# Designing a minibinder against an Ecp2 domain protein

The target was an Ecp2 effector protein domain-containing protein from Sordariomycetes.

Target sequence: MHASRTFTSIALALFGAQAANAWLLEFWGTQSNCAKQGNSAADNSAGGLSGDSNSCMMAYYDLKAMKVTEWDDKCTVKVYAGDSLDCRGEVIYEKTKEEAKDDGELADSEDGAYMCLTGLAGHPGPYYASYEC

Starting binder: MEKELSEEEIIELIKKRANKYDEEREKGIKHGLKVLKKHYSDEDLLQAFEFLFEKSEKYGLKEAYELRKKYFSEEKAKIVKNVYWLLQMVLKN

Predicted starting complex, target first:
Amino acid sequence: MHASRTFTSIALALFGAQAANAWLLEFWGTQSNCAKQGNSAADNSAGGLSGDSNSCMMAYYDLKAMKVTEWDDKCTVKVYAGDSLDCRGEVIYEKTKEEAKDDGELADSEDGAYMCLTGLAGHPGPYYASYEC
Amino acid sequence: MEKELSEEEIIELIKKRANKYDEEREKGIKHGLKVLKKHYSDEDLLQAFEFLFEKSEKYGLKEAYELRKKYFSEEKAKIVKNVYWLLQMVLKN
Repeated sequence: MHASRTFTSIALALFGAQAANAWLLEFWGTQSNCAKQGNSAADNSAGGLSGDSNSCMMAYYDLKAMKVTEWDDKCTVKVYAGDSLDCRGEVIYEKTKEEAKDDGELADSEDGAYMCLTGLAGHPGPYYASYEC
Repeated sequence: MEKELSEEEIIELIKKRANKYDEEREKGIKHGLKVLKKHYSDEDLLQAFEFLFEKSEKYGLKEAYELRKKYFSEEKAKIVKNVYWLLQMVLKN
């Protein structure tokens, strides 16, 4: 029996276990702005517990916008691009939340839940990201 | 012995399954295949594609991807991860 199709719930149950996630990266290659929370799915996403690093995550083949939800103050978000896999490409973005705000690259969303990074396009893919604490 | 990975054959398999397939996405797929073939053998890539195609017909693409560690060593599961990344451009869960 294939419970899993209706049971994207199995993934939701796993996401429910990951409901303790503090940070979330969401990636769009098909649009240059971040979707409002709950309105449209990212092309890809990855997250983790507060203060926990993830040394390499898939982003998307093209990356135009990235949403960072619950960005921990001391953690650095990096984005990698260029003709390489698994975070071995050129680092095209590397900032803490404070650095991104100081550079005027982020604004809190109107609902206060996330930061939206734009201006990531224009590099050969594929794109990867890391969350380093 | 398994066949060498033909770009044309893989693209035809993708087209049969795609929710959205246009010129821009095809360029992305071709580029992604080129990158994957620089890093992995054709045999490993074909195994990963076949796995994801087979399982996604039953479970959806994301769930198929999440089963990878049950069926592959850690090293080969990474290959499946990168093929999944490619398929996300055109297949939806």

All structures and binding effects here are model predictions, and experiments might show something different.

## Round 1

N82->H and W85->Q, both in binder helix 5, were together predicted to boost binding greatly. The starting design could not be placed reliably on the target. In the variant, binder H82 lay against target L85 and D86 and hydrogen-bonded to the latter, while binder Q85 rested on target M58. Histidine plausibly suited this patch by offering both a ring surface and a hydrogen-bond donor, though neither replacement was tested alone. The variant became the template for further changes.

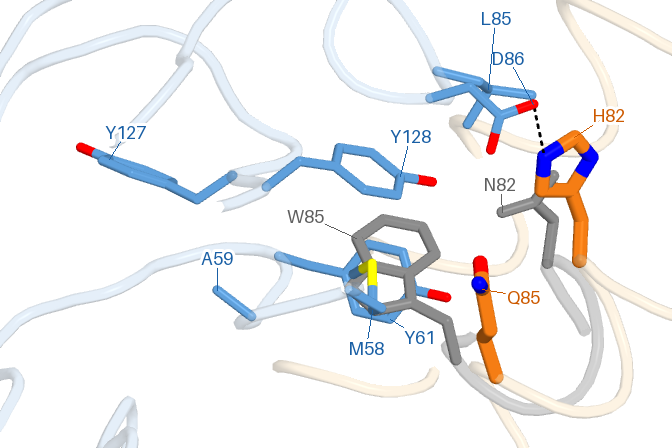
N82->H and W85->Q, with old side chains in gray, new ones in orange, and target residues including M58, L85 and D86 in blue. Dashes in these pictures mark polar contacts in a single prediction; the description keeps to bonds found in a majority of the models.

## Round 2

With K78->Y and H82->L in helix 5, the design was expected to be a weaker binder. Binder Y78 hydrogen-bonded to target D86 and R88, where lysine had only grazed D86. Binder L82 still touched target D86 but lost histidine's hydrogen bond and its contact with target L85. The binder also shifted, obscuring the cause. The template was kept.

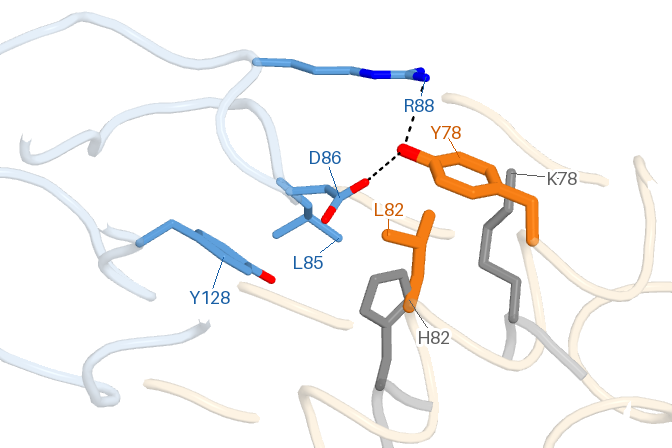
K78->Y and H82->L with target L85, D86, R88 and Y128.

## Round 3

Pairing H31->V in helix 2 with Q85->L in helix 5 was predicted to diminish binding sharply. Binder V31 touched target Y61 and G125 but could not reproduce histidine's hydrogen bond to target D62. The new leucine scarcely reached target M58, where glutamine had rested. Either loss may have mattered, and both replacements were dropped.

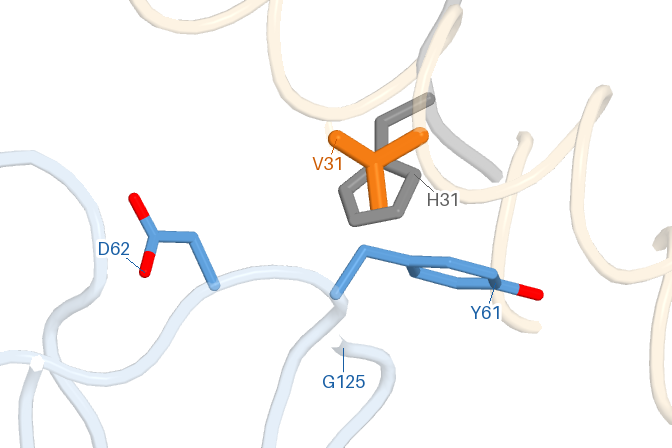
H31->V with target Y61, D62 and G125.

## Round 4

K78->E, in helix 5, was predicted to boost binding and entered the template. Lysine had made only glancing contact with target D86, and glutamate now placed a negative charge near that same acidic residue. Like charges ordinarily repel, so the contacts did not explain the gain.

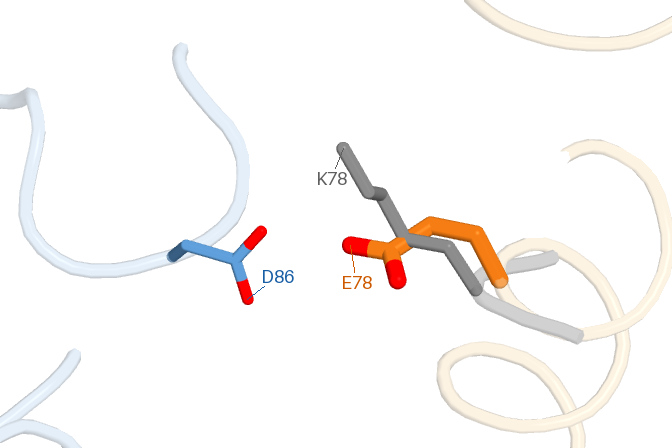
K78->E with target D86.

## Round 5

A variant carrying H31->A in helix 2 and E78->K in helix 5 was expected to be a much weaker binder and was discarded. Alanine lost histidine's contacts with target Y61 and D62, while lysine again skimmed target D86. Restoring lysine undid round 4, but this drop exceeded that gain, suggesting that binder H31 contributed in its own right.

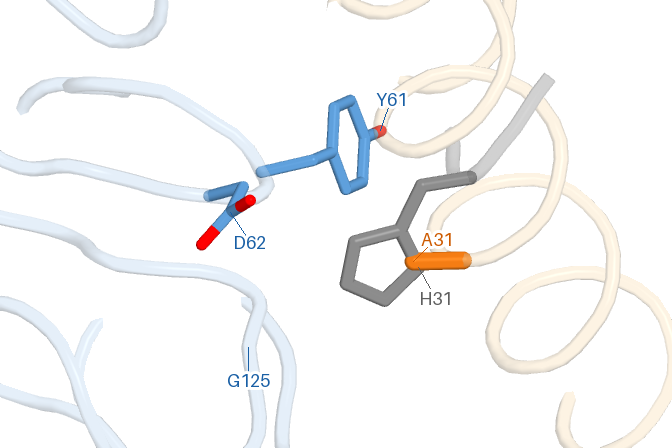
H31->A with target Y61, D62 and G125.

## Round 6

The helix 5 replacement E78->Y was predicted to diminish binding. Tyrosine exchanged the like-charge pairing with target D86 for a hydrogen bond, which looked favorable. Elsewhere, binder H31 lost packing against target D62 and gained it against target G125. These contacts offered no clear explanation, and the template retained E78.

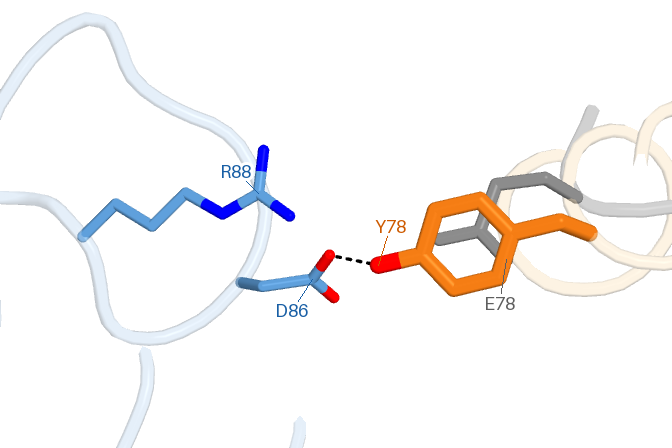
E78->Y with target D86 and R88.

## Round 7

H82->M and M89->D, both in helix 5, produced what was expected to be a far weaker binder. It had no reliable bound arrangement and was set aside. In the template, H82 had hydrogen-bonded to target D86, and M89 had nestled against target M58, Y60 and Y61. Removing that donor or putting a charge against a largely hydrophobic patch could each have been costly.

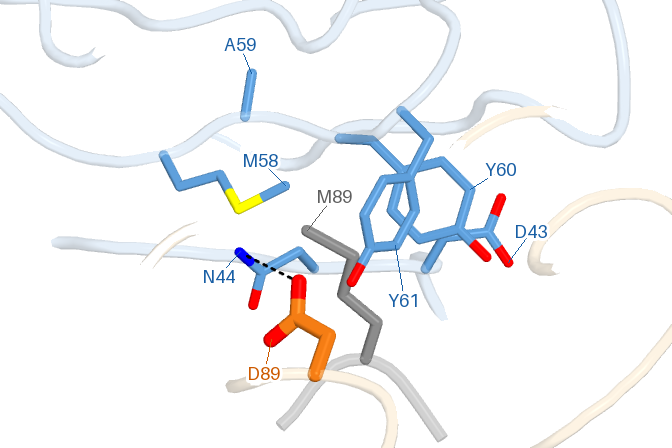
M89->D with target residues including N44, M58, Y60 and Y61.

## Round 8

In helix 2, G32->V was predicted to boost binding. Glycine had hardly reached target Y61, whereas valine fitted against target Y61 and P126, probably filling space beside their rings with its compact nonpolar side chain. Binder H31 also changed hydrogen-bond partners, leaving target D62 for target D83 and the G125 backbone. V32 joined the template.

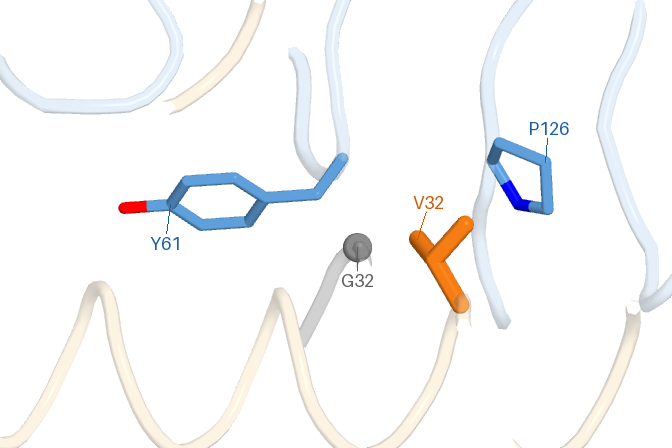
G32->V with target Y61 and P126.

## Round 9

Combining H31->A in helix 2 with Q85->H in helix 5 was predicted to diminish binding substantially. Alanine gave up the hydrogen bonds to target D83 and G125. Binder H85 stayed on target M58 but lacked the hydrogen bond that glutamine had been making to target Y128. A new salt bridge from binder K38 to target D83 apparently could not compensate, and the template stood.

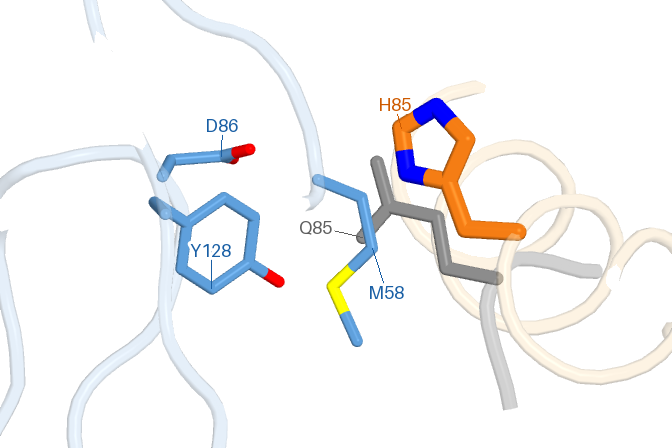
Q85->H with target M58, D86 and Y128.

## Round 10

K92->M, in the loop at the binder's C-terminal end, was predicted to leave binding essentially unchanged. Neither side chain made lasting contact with the target, consistent with a position outside the interface. The template kept lysine.

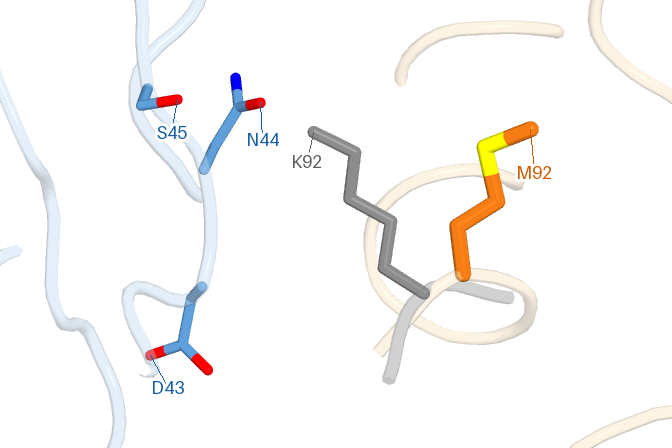
K92->M with target D43, N44 and S45.

## Round 11

After E24->L in helix 2, the design was expected to be a much weaker binder. Glutamate had only brushed target Y61, and leucine settled against target T30, so the contacts did not account for the size of the drop. Losing the charge may have mattered, since binder E24 formed a salt bridge with target K64 in other models. Glutamate was retained.

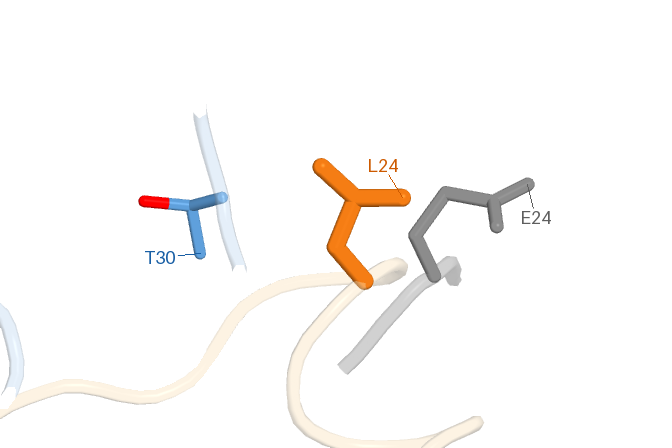
E24->L with target T30.

## Round 12

H39->F in helix 2 and Q88->R in helix 5 yielded what was expected to be a stronger binder, which became the template. Phenylalanine kept histidine's contact with target L85 and extended it to target S84. Binder R88 traded glutamine's contact with target M58 for a hydrogen bond to target N44. Binder R25 also gained a hydrogen bond to target Y60, and binder K38 a salt bridge to target D83. The more hydrophobic ring, arginine's reach, or both may have helped.

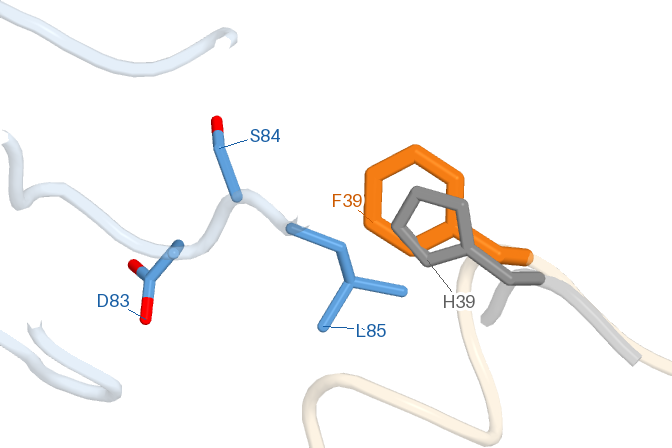
H39->F with target D83, S84 and L85.

## Round 13

On its own, Q85->M in helix 5 was predicted to diminish binding greatly. Methionine kept glutamine's contact with target M58 and added target N44, Y60 and Y61. However, the binder moved, breaking the links from its E24 to target K64 and from its R25 to target D43 and Y60. Broader local packing seemed to come at the expense of polar contacts on helix 2, and Q85 stayed.

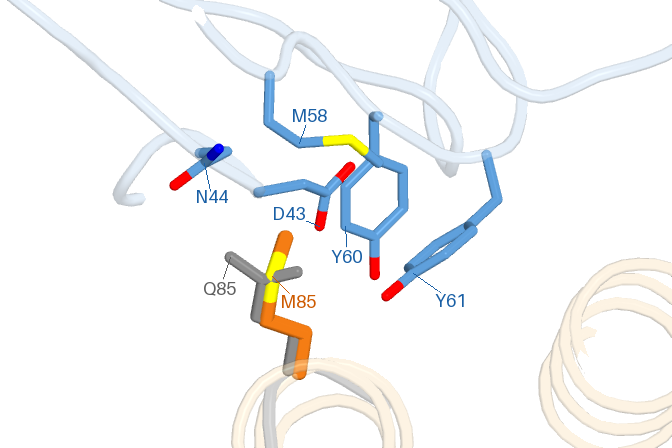
Q85->M with target D43, N44, M58, Y60 and Y61, the old binder overlaid on the new pose.

## Round 14

The design bearing V32->K and F39->I, both in helix 2, was expected to be a far weaker binder. No dependable complex emerged, and neither replacement was kept. Lysine may have been too long and charged for valine's place beside target Y61 and P126, while isoleucine may have covered target S84 and L85 less well than phenylalanine.

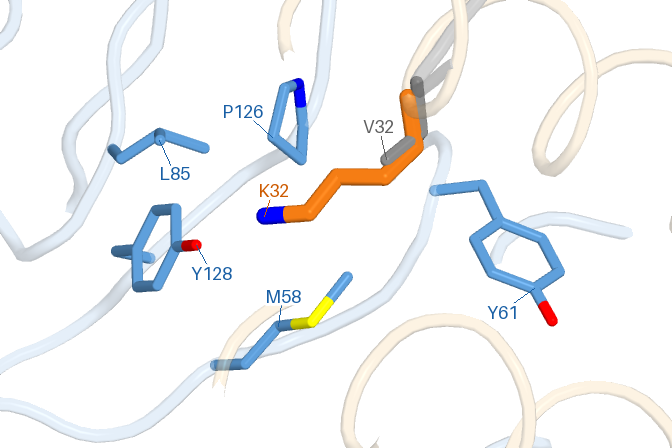
V32->K, overlaid on the earlier design's pose, with target residues including Y61 and P126.

## Round 15

Together, I29->V and V35->I in helix 2 were predicted to diminish binding steeply. Binder V29 still touched target Y61, and binder I35 kept contact with target D83 and L85 but lost P126. Binder R25 also lost its hydrogen bond to target Y60. Such a large effect from small changes suggested a close steric fit along this helix. The template was unchanged.

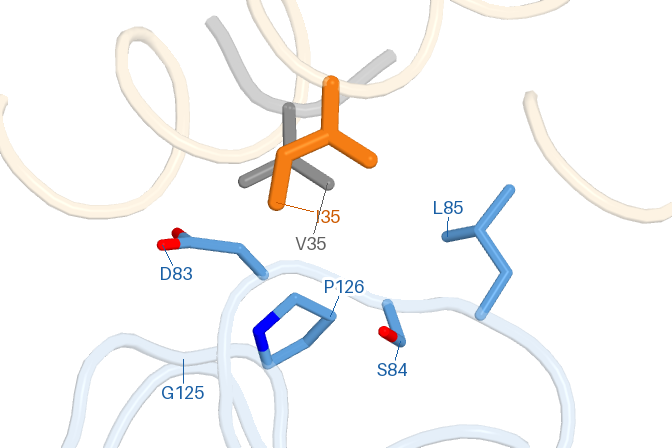
V35->I with target residues including D83, L85 and P126.

## Round 16

With R25->H and H31->L in helix 2, the variant was expected to be a much weaker binder and was not adopted. Binder H25 hydrogen-bonded to target Y61 but lost arginine's salt bridge to target D43 and hydrogen bond to target Y60. Binder L31 lay against target G125 and P126 without histidine's hydrogen bonds. The salt bridge from binder E24 to target K64 also disappeared. These polar losses probably outweighed the new contacts.

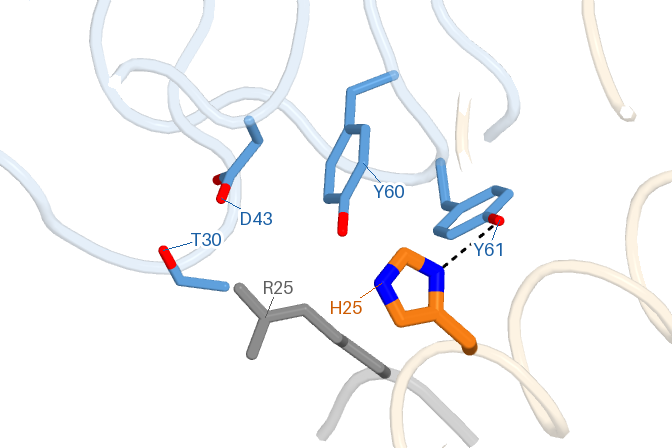
R25->H with target T30, D43, Y60 and Y61.

## Final design

The best design was the round 12 template, carrying G32->V, H39->F, K78->E, N82->H, W85->Q and Q88->R. It was expected to be a far stronger binder than the starting design, and its interface was modelled with confidence.

Final binder: MEKELSEEEIIELIKKRANKYDEEREKGIKHVLKVLKKFYSDEDLLQAFEFLFEKSEKYGLKEAYELRKKYFSEEKAEIVKHVYQLLRMVLKN

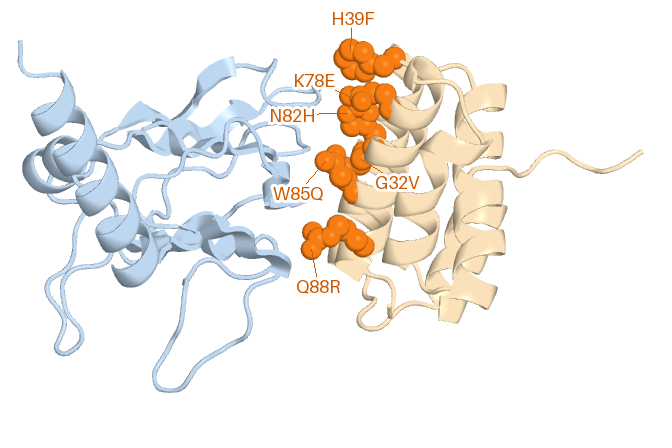
The final complex, with the target in pale blue, the binder in pale orange, and side chains that differ from the start as orange spheres.

## What the predictions favored

The predictions favored nonpolar packing from binder helices 2 and 5. Binder I29, V32 and L86 met target Y61, while binder V35, L36 and F39 covered target L85. Binder M89 spanned target M58, Y60 and Y61. Compact valines appeared to suit binder positions 32 and 35, beside target P126.

Around this packing, the favored side chains were polar. Binder H31 and H82 hydrogen-bonded to target D83 and D86, respectively, and binder R88 to target N44. Binder R25, K38 and K81 supplied positive charge for target D43, D83 and D86, in that order, while binder E24 paired with target K64. Single replacements supported binder E24, V32, E78 and Q85 most directly, although the preference for E78 remained unexplained.

The predictions argued against leucine at binder position 24, tyrosine at 78 and methionine at 85, even though each added contacts. Paired replacements also suggested avoiding the loss of binder H31 or H82, charges at positions 32 or 89, and resizing positions 29 and 35 together.